Interviewer: The surface this nanobody covers is a patch of beta strands, with the loops and a short helical stretch around it, on a cupin type-2 domain-containing protein.

The target sequence is: MQIDPRTPTTKNPPEQFTGDVWLDPIASPRDEGQRMIVAKVRFAPGARTAWHSHALGQTLHITQGVAWVQPRGQEKVEATAGQTLYCPPGEEHWHGATPDSFMEHIAMLDAADDPATTTTWLEHVNDEDYRAVLRPPG

The starting binder is: QVQLVESGGGLVQAGGSLRLSCAASGLILFLPYLAWFRRAPGKEREFVAAIRNGDSKTFYTDSVKGRFTISRDHAKNTVSLQMNSLRPEDTAVYYCATIHIFFDPYYWGQGTRVTVSA

In silico complex, binder last:
């Protein structure tokens, strides 16, 4: 057993994000057979990922604020602190903060055997798509 | 903080070999991959090879499979790229990188230049 040293927060590059996003790694594979990747990610108001997918899916747990999330070809939805989102393998989506507040989530995913497919990044989310109408909660 | 320092670049004839080395320092044990990328003149950086931290499984872009071998020395915190059967199209600046949560290079070295002459 060891207590990991604390690492500095890093800022994500603009190639995969619009606006300011900060990341704190929590867990990654260390020993044979491990695949788990976990990070805390904080989005400034208006900030969001580009469209992307994960070969083995992704789980997001919202810890602060309100998230906007949109699967490709579907309407945008809203998730709040305490909610958990599951993005199935191969589903293209984006997520981010609302225009008015910070959002923070835990991201959980598995490292793929082909590392190029653990995350496949696509185009940025323009302001028109970002501000599109939310899907009613149902 | 993670620091990455590449070495081993140089000029080599086609068909020759070079071994690149990357000294990694800082808290790399939480990063899922160590990798090599390259940038050829006038082109964007492209993935070359990666080694996964947990089980040391290796991954290669198609154009280098069978010619390049990535390896890691855990005791020395170094990652190496053995490049055999070099071709002129392998000419590039080679960067050691960490791949973070989204298979996105996050910490970069300054690069080491490899030139393969015909």
């Amino acid at each position: 057993m060891q207590i990991d040293p604390r690492t500095p927060t890093t800022k994500n590059p603009p190639e995969q994000f619009t606006g300011d996003v900060w990341l704190d790694p929590i867990a990654s594979p260390r020993d044979e057979g491990q695949r788990m990747i976990v990070a805390k990610v904080r989005f400034a108001p208006g900030a969001r990922t580009a469209w992307h997918s994960h070969a083995l899916g992704q789980t997001l747990h919202i810890t602060q604020g309100v998230a906007w999330v949109q699967p490709r070809g579907q309407e945008k939805v809203e998730a709040t602190a305490g909610q958990t989102l599951y993005c199935p393998p191969g589903e293209e989506h984006w997520h981010g903060a609302t225009p008015d507040s910070f959002m923070e989530h835990i991201a959980m995913l598995d490292a793929a055997d082909d590392p190029a497919t653990t995350t496949t990044w696509l185009e940025h989310v323009n302001d028109e798509d970002y501000r599109a109408v939310l899907r009613p909660p149902g | 903080q993670v620091q990455l320092v590449e070495s081993g670049g140089g000029l080599v004839q086609a068909g020759g070999s070079l071994r690149l080395s990357c000294a990694a320092s800082g808290l790399i044990l939480f990063l899922p991959y160590l990798a090599w990328f390259r940038r050829a003149p006038g082109k964007e950086r492209e993935f070359v090879a990666a080694i996964r931290n947990g089980d040391s499984k290796t991954f290669y872009t198609d154009s280098v499979k069978g010619r390049f071998t990535i390896s890691r020395d855990h005791a020395k915190n170094t990652v190496s790229l053995q490049m055999n059967s070099l071709r002129p199209e392998d000419t590039a600046v080679y960067y050691c990188a960490t791949i973070h949560i989204f298979f996105d290079p996050y910490y970069w070295g300054q690069g080491t230049r490899v030139t393969v002459s015909a």

How should I read the comparisons?

Designer: Every structure and binding outcome here is computed, not measured. Each variant is built on the best design so far, the incumbent, and compared with it. Numbering runs sequentially along each chain, not by an antibody scheme.

Interviewer: In the binder's CDR3, Phe103 rests against target Pro115 and Ala116. Does F103Y help or hurt?

Designer: Neither, by the prediction, so the starting design stays. The tyrosine lies against target Asn12, Pro13, Gln16 and Phe17 instead, while binder Tyr106 loses its contact with target Pro13 and its hydrogen bond to the target's Lys11 backbone. Gains and losses may cancel.

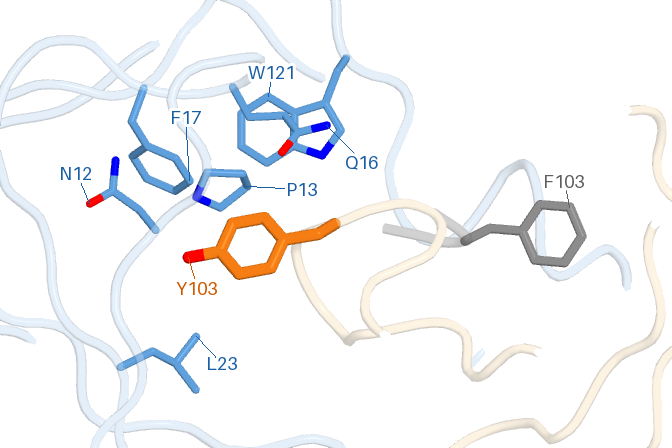
F103Y near target Asn12, Pro13, Gln16 and Phe17, with the old side chain gray, the new one orange and target residues blue. Each close-up shows one of several predicted models, with close polar atoms joined by dashes; the description keeps to bonds found in a majority of the models.

Interviewer: Binder Pro32 touches target Ile37. Binder Arg52 sits near target Arg35, forms a salt bridge with Asp113 and hydrogen-bonds to the Ala112 backbone. Should I prioritize P32W with R52K?

Designer: No, predicted binding falls, and the variant has no reliable placement on the target. Tryptophan may crowd the site, or lysine may fail to reproduce arginine's hydrogen bonding, but their effects cannot be separated.

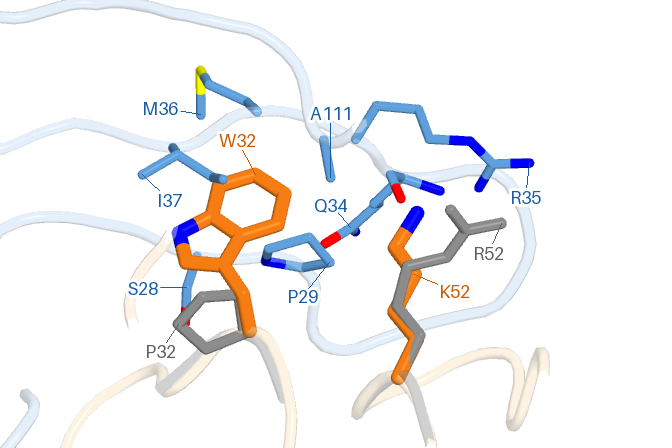
P32W and R52K, laid onto the earlier design's pose near target Pro29, Arg35, Ile37 and Ala111.

Interviewer: Binder Leu31 grazes target Ser28, and binder Gly54 skims the target loop from Pro29 to Glu32. Is L31E with G54L enhancing, neutral or detrimental?

Designer: Detrimental to computed affinity, with no trustworthy pose to inspect. Leucine may not fit where glycine lies beside the loop, though the added negative charge could also be responsible.

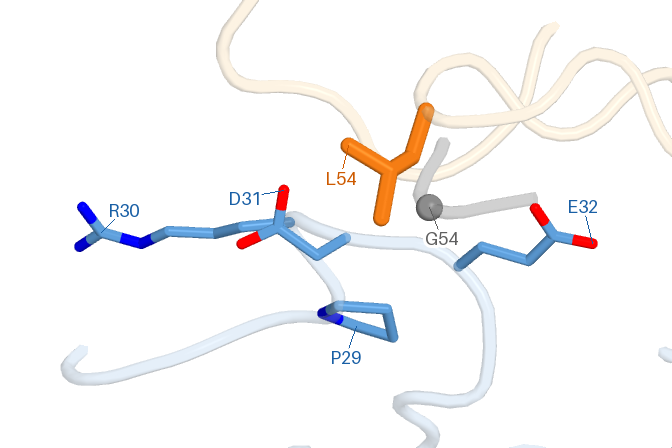
G54L beside target Pro29, Arg30, Asp31 and Glu32.

Interviewer: Binder Lys57 forms a salt bridge with target Asp113, and binder Phe103 still meets target Pro115 and Ala116. Does K57R with F103N gain or lose affinity?

Designer: It gains a great deal of predicted affinity and becomes the incumbent. Arg57 keeps the salt bridge and also presses against Asp113. Asn103 nestles against target Ala116 and Thr119, hydrogen-bonding to their backbones. Binder Arg52 adds a bond to the target's Ala111 backbone, while binder Tyr106 loses some contacts. A small amide may suit exposed backbone better than a phenyl ring does, but neither substitution can take the credit alone.

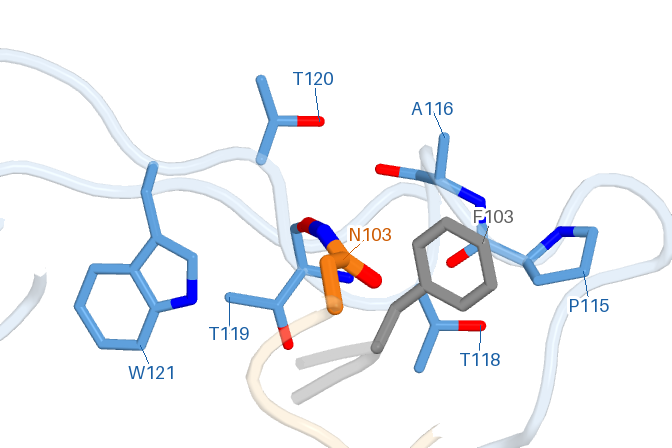
F103N among target Pro115, Ala116, Thr119 and Trp121.

Interviewer: Binder Arg52 now holds target Ala111, Ala112 and Asp113, and binder Asn103 has those backbone bonds. Is R52Q with N103G a gain-of-affinity pair?

Designer: No, it sharply reduces predicted affinity, and no convincing complex emerges. Glutamine cannot form the salt bridge, and glycine has no side chain to bond with. Either loss could matter.

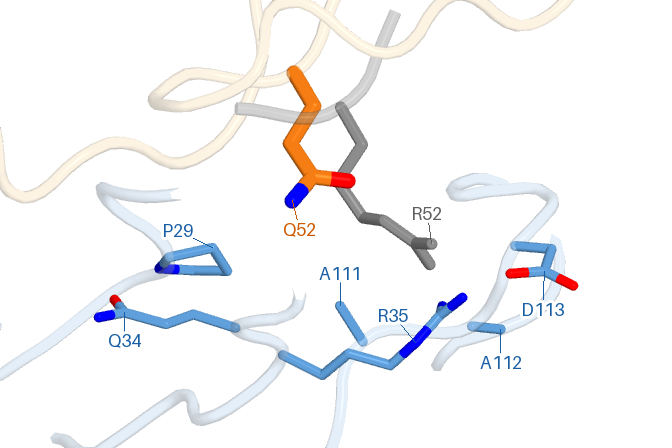
R52Q near target Arg35, Ala111, Ala112 and Asp113.

Interviewer: Binder Phe30 lies against target Asp4, Thr7 and Pro25 through Ala27, while binder Asp55 touches target Glu32. Does F30T with D55G help or hurt?

Designer: Neither in the model, so the incumbent stays. Thr30 lacks the ring's packing but makes a backbone hydrogen bond to target Ser28, and Gly55 hardly reaches Glu32. Binder Gly54 gains a backbone bond with target Asp31, and binder Arg52 trades its bond to target Ala112 for contact with Pro29 and Arg35. These adjustments may offset the missing ring.

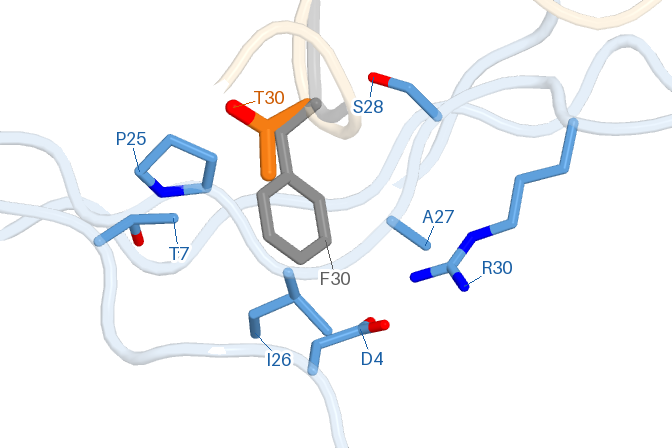
F30T near target Asp4, Thr7, Pro25 and Ser28.

Interviewer: Binder Gly54 only brushes target Pro29 through Glu32. Should I prioritize G54H on its own?

Designer: No, expected binding falls steeply, and the binder finds no dependable pose. Both this and the variant containing G54L suggest that the position lacks room for bulk, or needs a backbone shape that glycine adopts easily. Light contact need not mean free space.

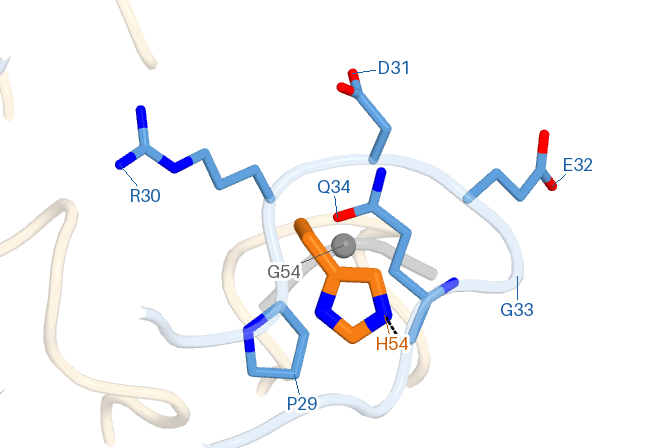
G54H beside the target stretch from Pro29 to Gln34.

Interviewer: In CDR1, binder Tyr33 sits against target Ala111 and Pro115 and hydrogen-bonds to Thr118 and the Ala112 backbone. How would you classify Y33L?

Designer: Strongly detrimental in the prediction, leaving the pose too uncertain to read. Leucine is hydrophobic but has neither the flat ring nor the hydroxyl, so it probably gives up both fit and hydrogen bonding.

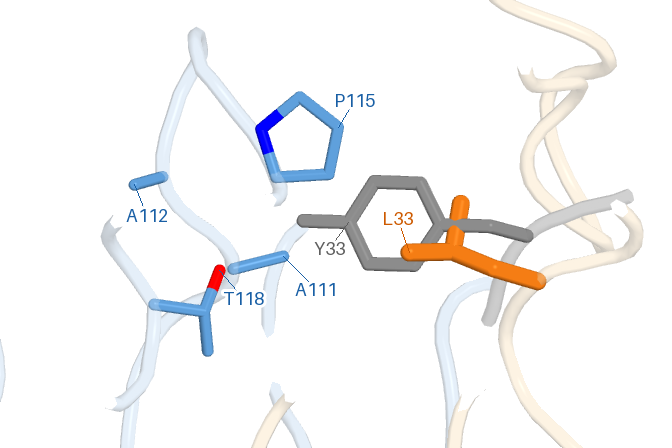
Y33L among target Ala111, Ala112, Pro115 and Thr118.

Interviewer: Binder Leu27 leans on target Pro5 and Thr7. Does L27S gain or lose affinity?

Designer: Neither; modelled affinity is about conserved, and leucine stays. Serine makes no lasting target contact, while binder Tyr106 regains contact with target Thr10. The leucine's packing near the target's N-terminus seems to contribute little.

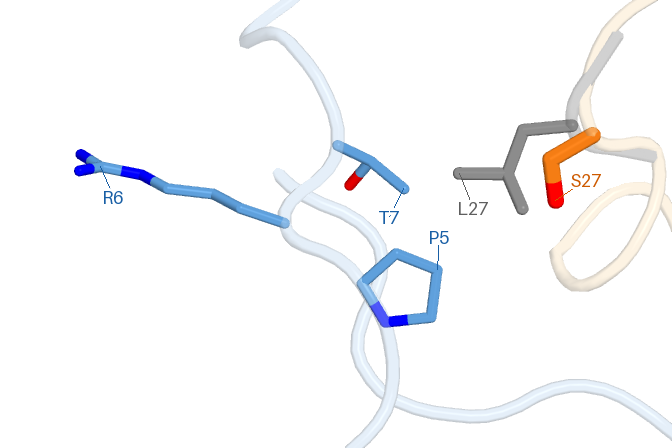
L27S near target Pro5, Arg6 and Thr7.

Interviewer: In CDR2, binder Ala50 touches target Pro115. Is A50S a gain-of-affinity substitution?

Designer: Yes, predicted affinity improves, and this becomes the incumbent. Ser50 touches the same proline with no new hydrogen bond to the target, so its own contacts do not explain the gain. Binder Arg52 now lies against target Arg35, and binder Asn53 bonds to the target's Pro29 backbone, which may reflect a small shift in CDR2.

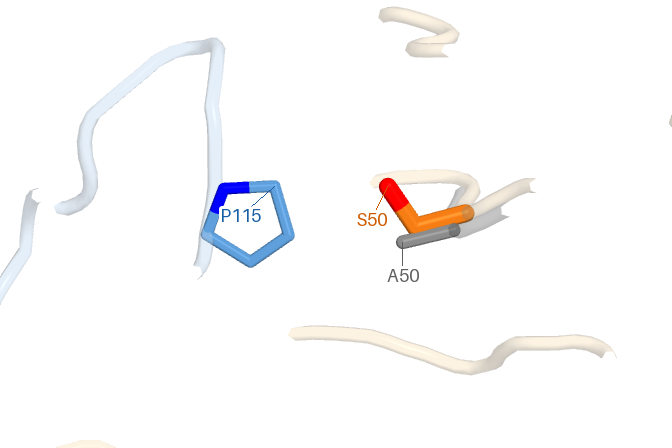
A50S beside target Pro115.

Interviewer: Binder Leu27 still meets target Pro5 and Thr7. Does L27D help or hurt?

Designer: Neither, as computed, so it is not carried forward. Aspartate has no stable target partner, and binder Asn53 lets go of target Pro29. As with serine, the position appears tolerant.

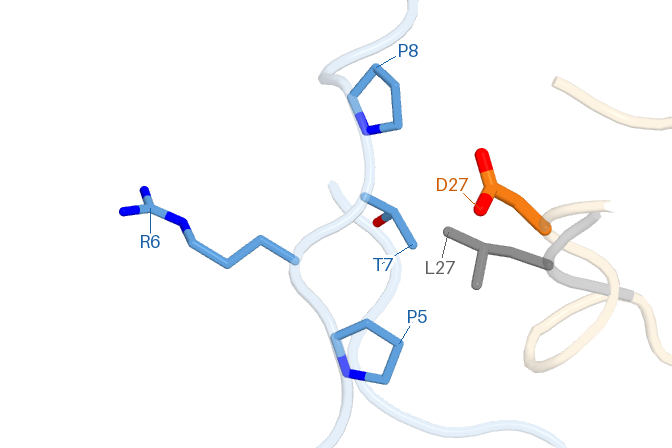
L27D near target Pro5 through Pro8.

Interviewer: Binder Asp104 makes only glancing contact with target Pro13 and Gln16. Should I prioritize D104V?

Designer: There is no particular reason to; predicted binding is about unchanged, and the incumbent stands. Valine fits more closely against both residues, but that extra packing apparently adds little.

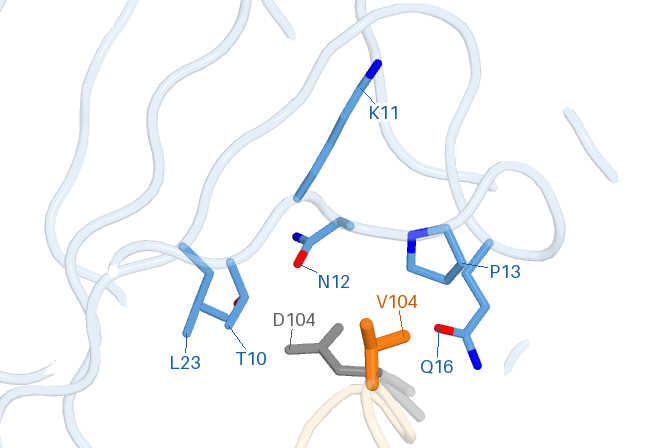
D104V near target Thr10, Pro13, Gln16 and Leu23.

Interviewer: Binder Tyr33 has its ring against target Ala111 and Pro115, with hydrogen bonds to Ala112 and Thr118. Is Y33F enhancing, neutral or detrimental?

Designer: Detrimental to modelled affinity. Phenylalanine keeps the packing but loses both bonds, and binder Asn53 loses contact with target Pro29. Since only the hydroxyl is removed, its bonds probably matter. The larger fall with leucine, though on an earlier incumbent, suggests the ring matters too.

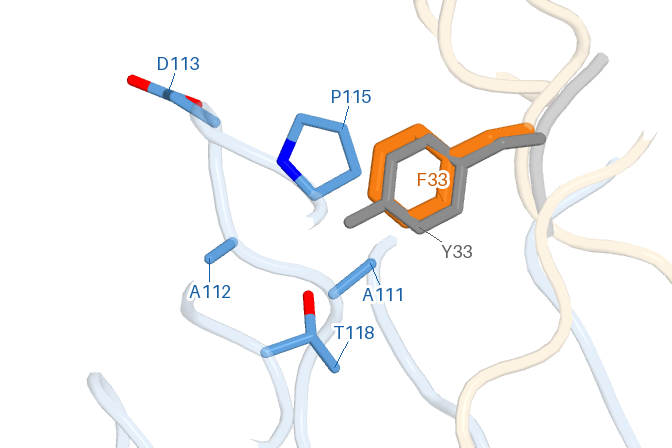
Y33F among target Ala111, Ala112, Pro115 and Thr118.

Interviewer: Binder Phe59 covers target Asp113, Asp114 and Pro115. Does F59Q gain or lose affinity?

Designer: It loses predicted affinity. Glutamine still reaches target Asp114 and Pro115, but not Asp113. A broad ring probably covers this stretch better than a flexible polar chain, even though the surface is acidic.

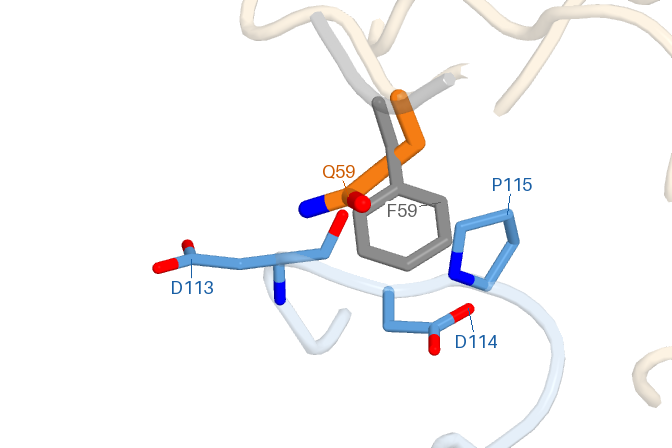
F59Q beside target Asp113, Asp114 and Pro115.

Interviewer: In the incumbent, binder His100 has no consistent target contact. Is H100W a gain-of-affinity substitution?

Designer: Yes, computed affinity improves, and the substitution is kept. Trp100 reaches target Leu23 and Pro25, likely covering a hydrophobic strand surface that suits its larger ring. Binder Phe30 and Ile101 gain backbone hydrogen bonds to target Ser28 and Trp121 respectively, and binder Phe102 meets target Pro13. In exchange, binder Ile101 leaves target Ile37, and binder Asn53 loses its bond to target Pro29.

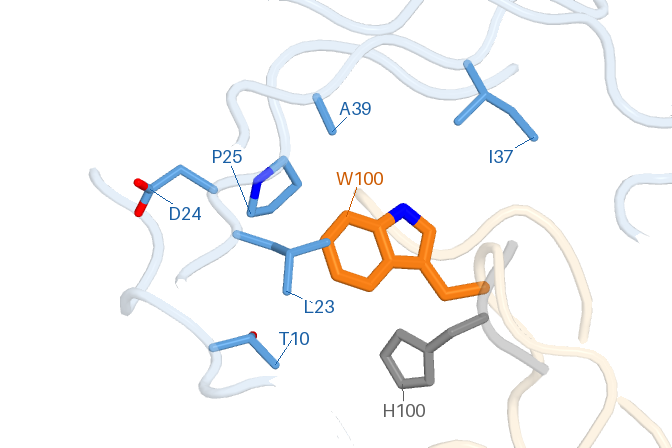
H100W near target Leu23, Pro25, Ile37 and Ala39.

Interviewer: Which design ranks best overall?

Designer: The one carrying A50S, K57R, H100W and F103N. It is predicted to bind far better than the start, with a confidently modelled interface.

Its sequence is: QVQLVESGGGLVQAGGSLRLSCAASGLILFLPYLAWFRRAPGKEREFVASIRNGDSRTFYTDSVKGRFTISRDHAKNTVSLQMNSLRPEDTAVYYCATIWIFNDPYYWGQGTRVTVSA

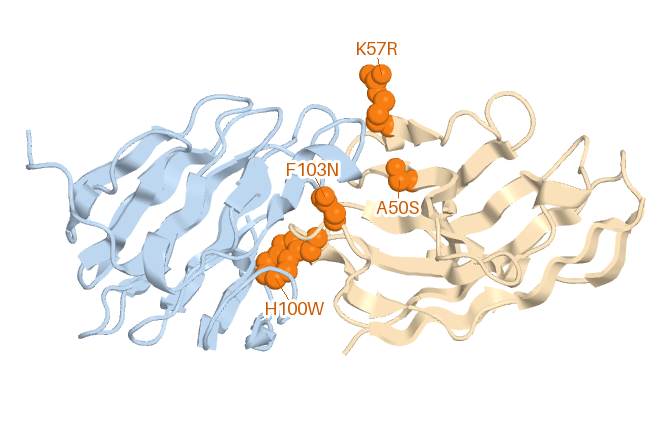
The whole final complex, with the target pale blue, the binder pale orange and side chains that differ from the start as orange spheres.

Interviewer: What does this target want from a binder?

Designer: Around target Ala111 to Thr118, the predictions favor aromatic packing combined with hydrogen bonds: binder Tyr33 with its hydroxyl, Phe59 with its ring and a small serine at 50. They also favor keeping binder Arg52 against target Asp113, and pairing binder Arg57 with Asn103, though that evidence comes from double substitutions. In the best design, those two simply rest against target Asp113 and Trp121, so their earlier polar bonds may not be essential.

On the strands, the predictions favor large hydrophobic side chains, with binder Trp100 over target Leu23 and Pro25, and binder Phe102 alongside. Binder positions 27 and 104 look tolerant. The predictions argue against bulk at binder Gly54, stripping the ring or hydroxyl from Tyr33, swapping Phe59 for glutamine, and either pair of substitutions that replaces Arg52.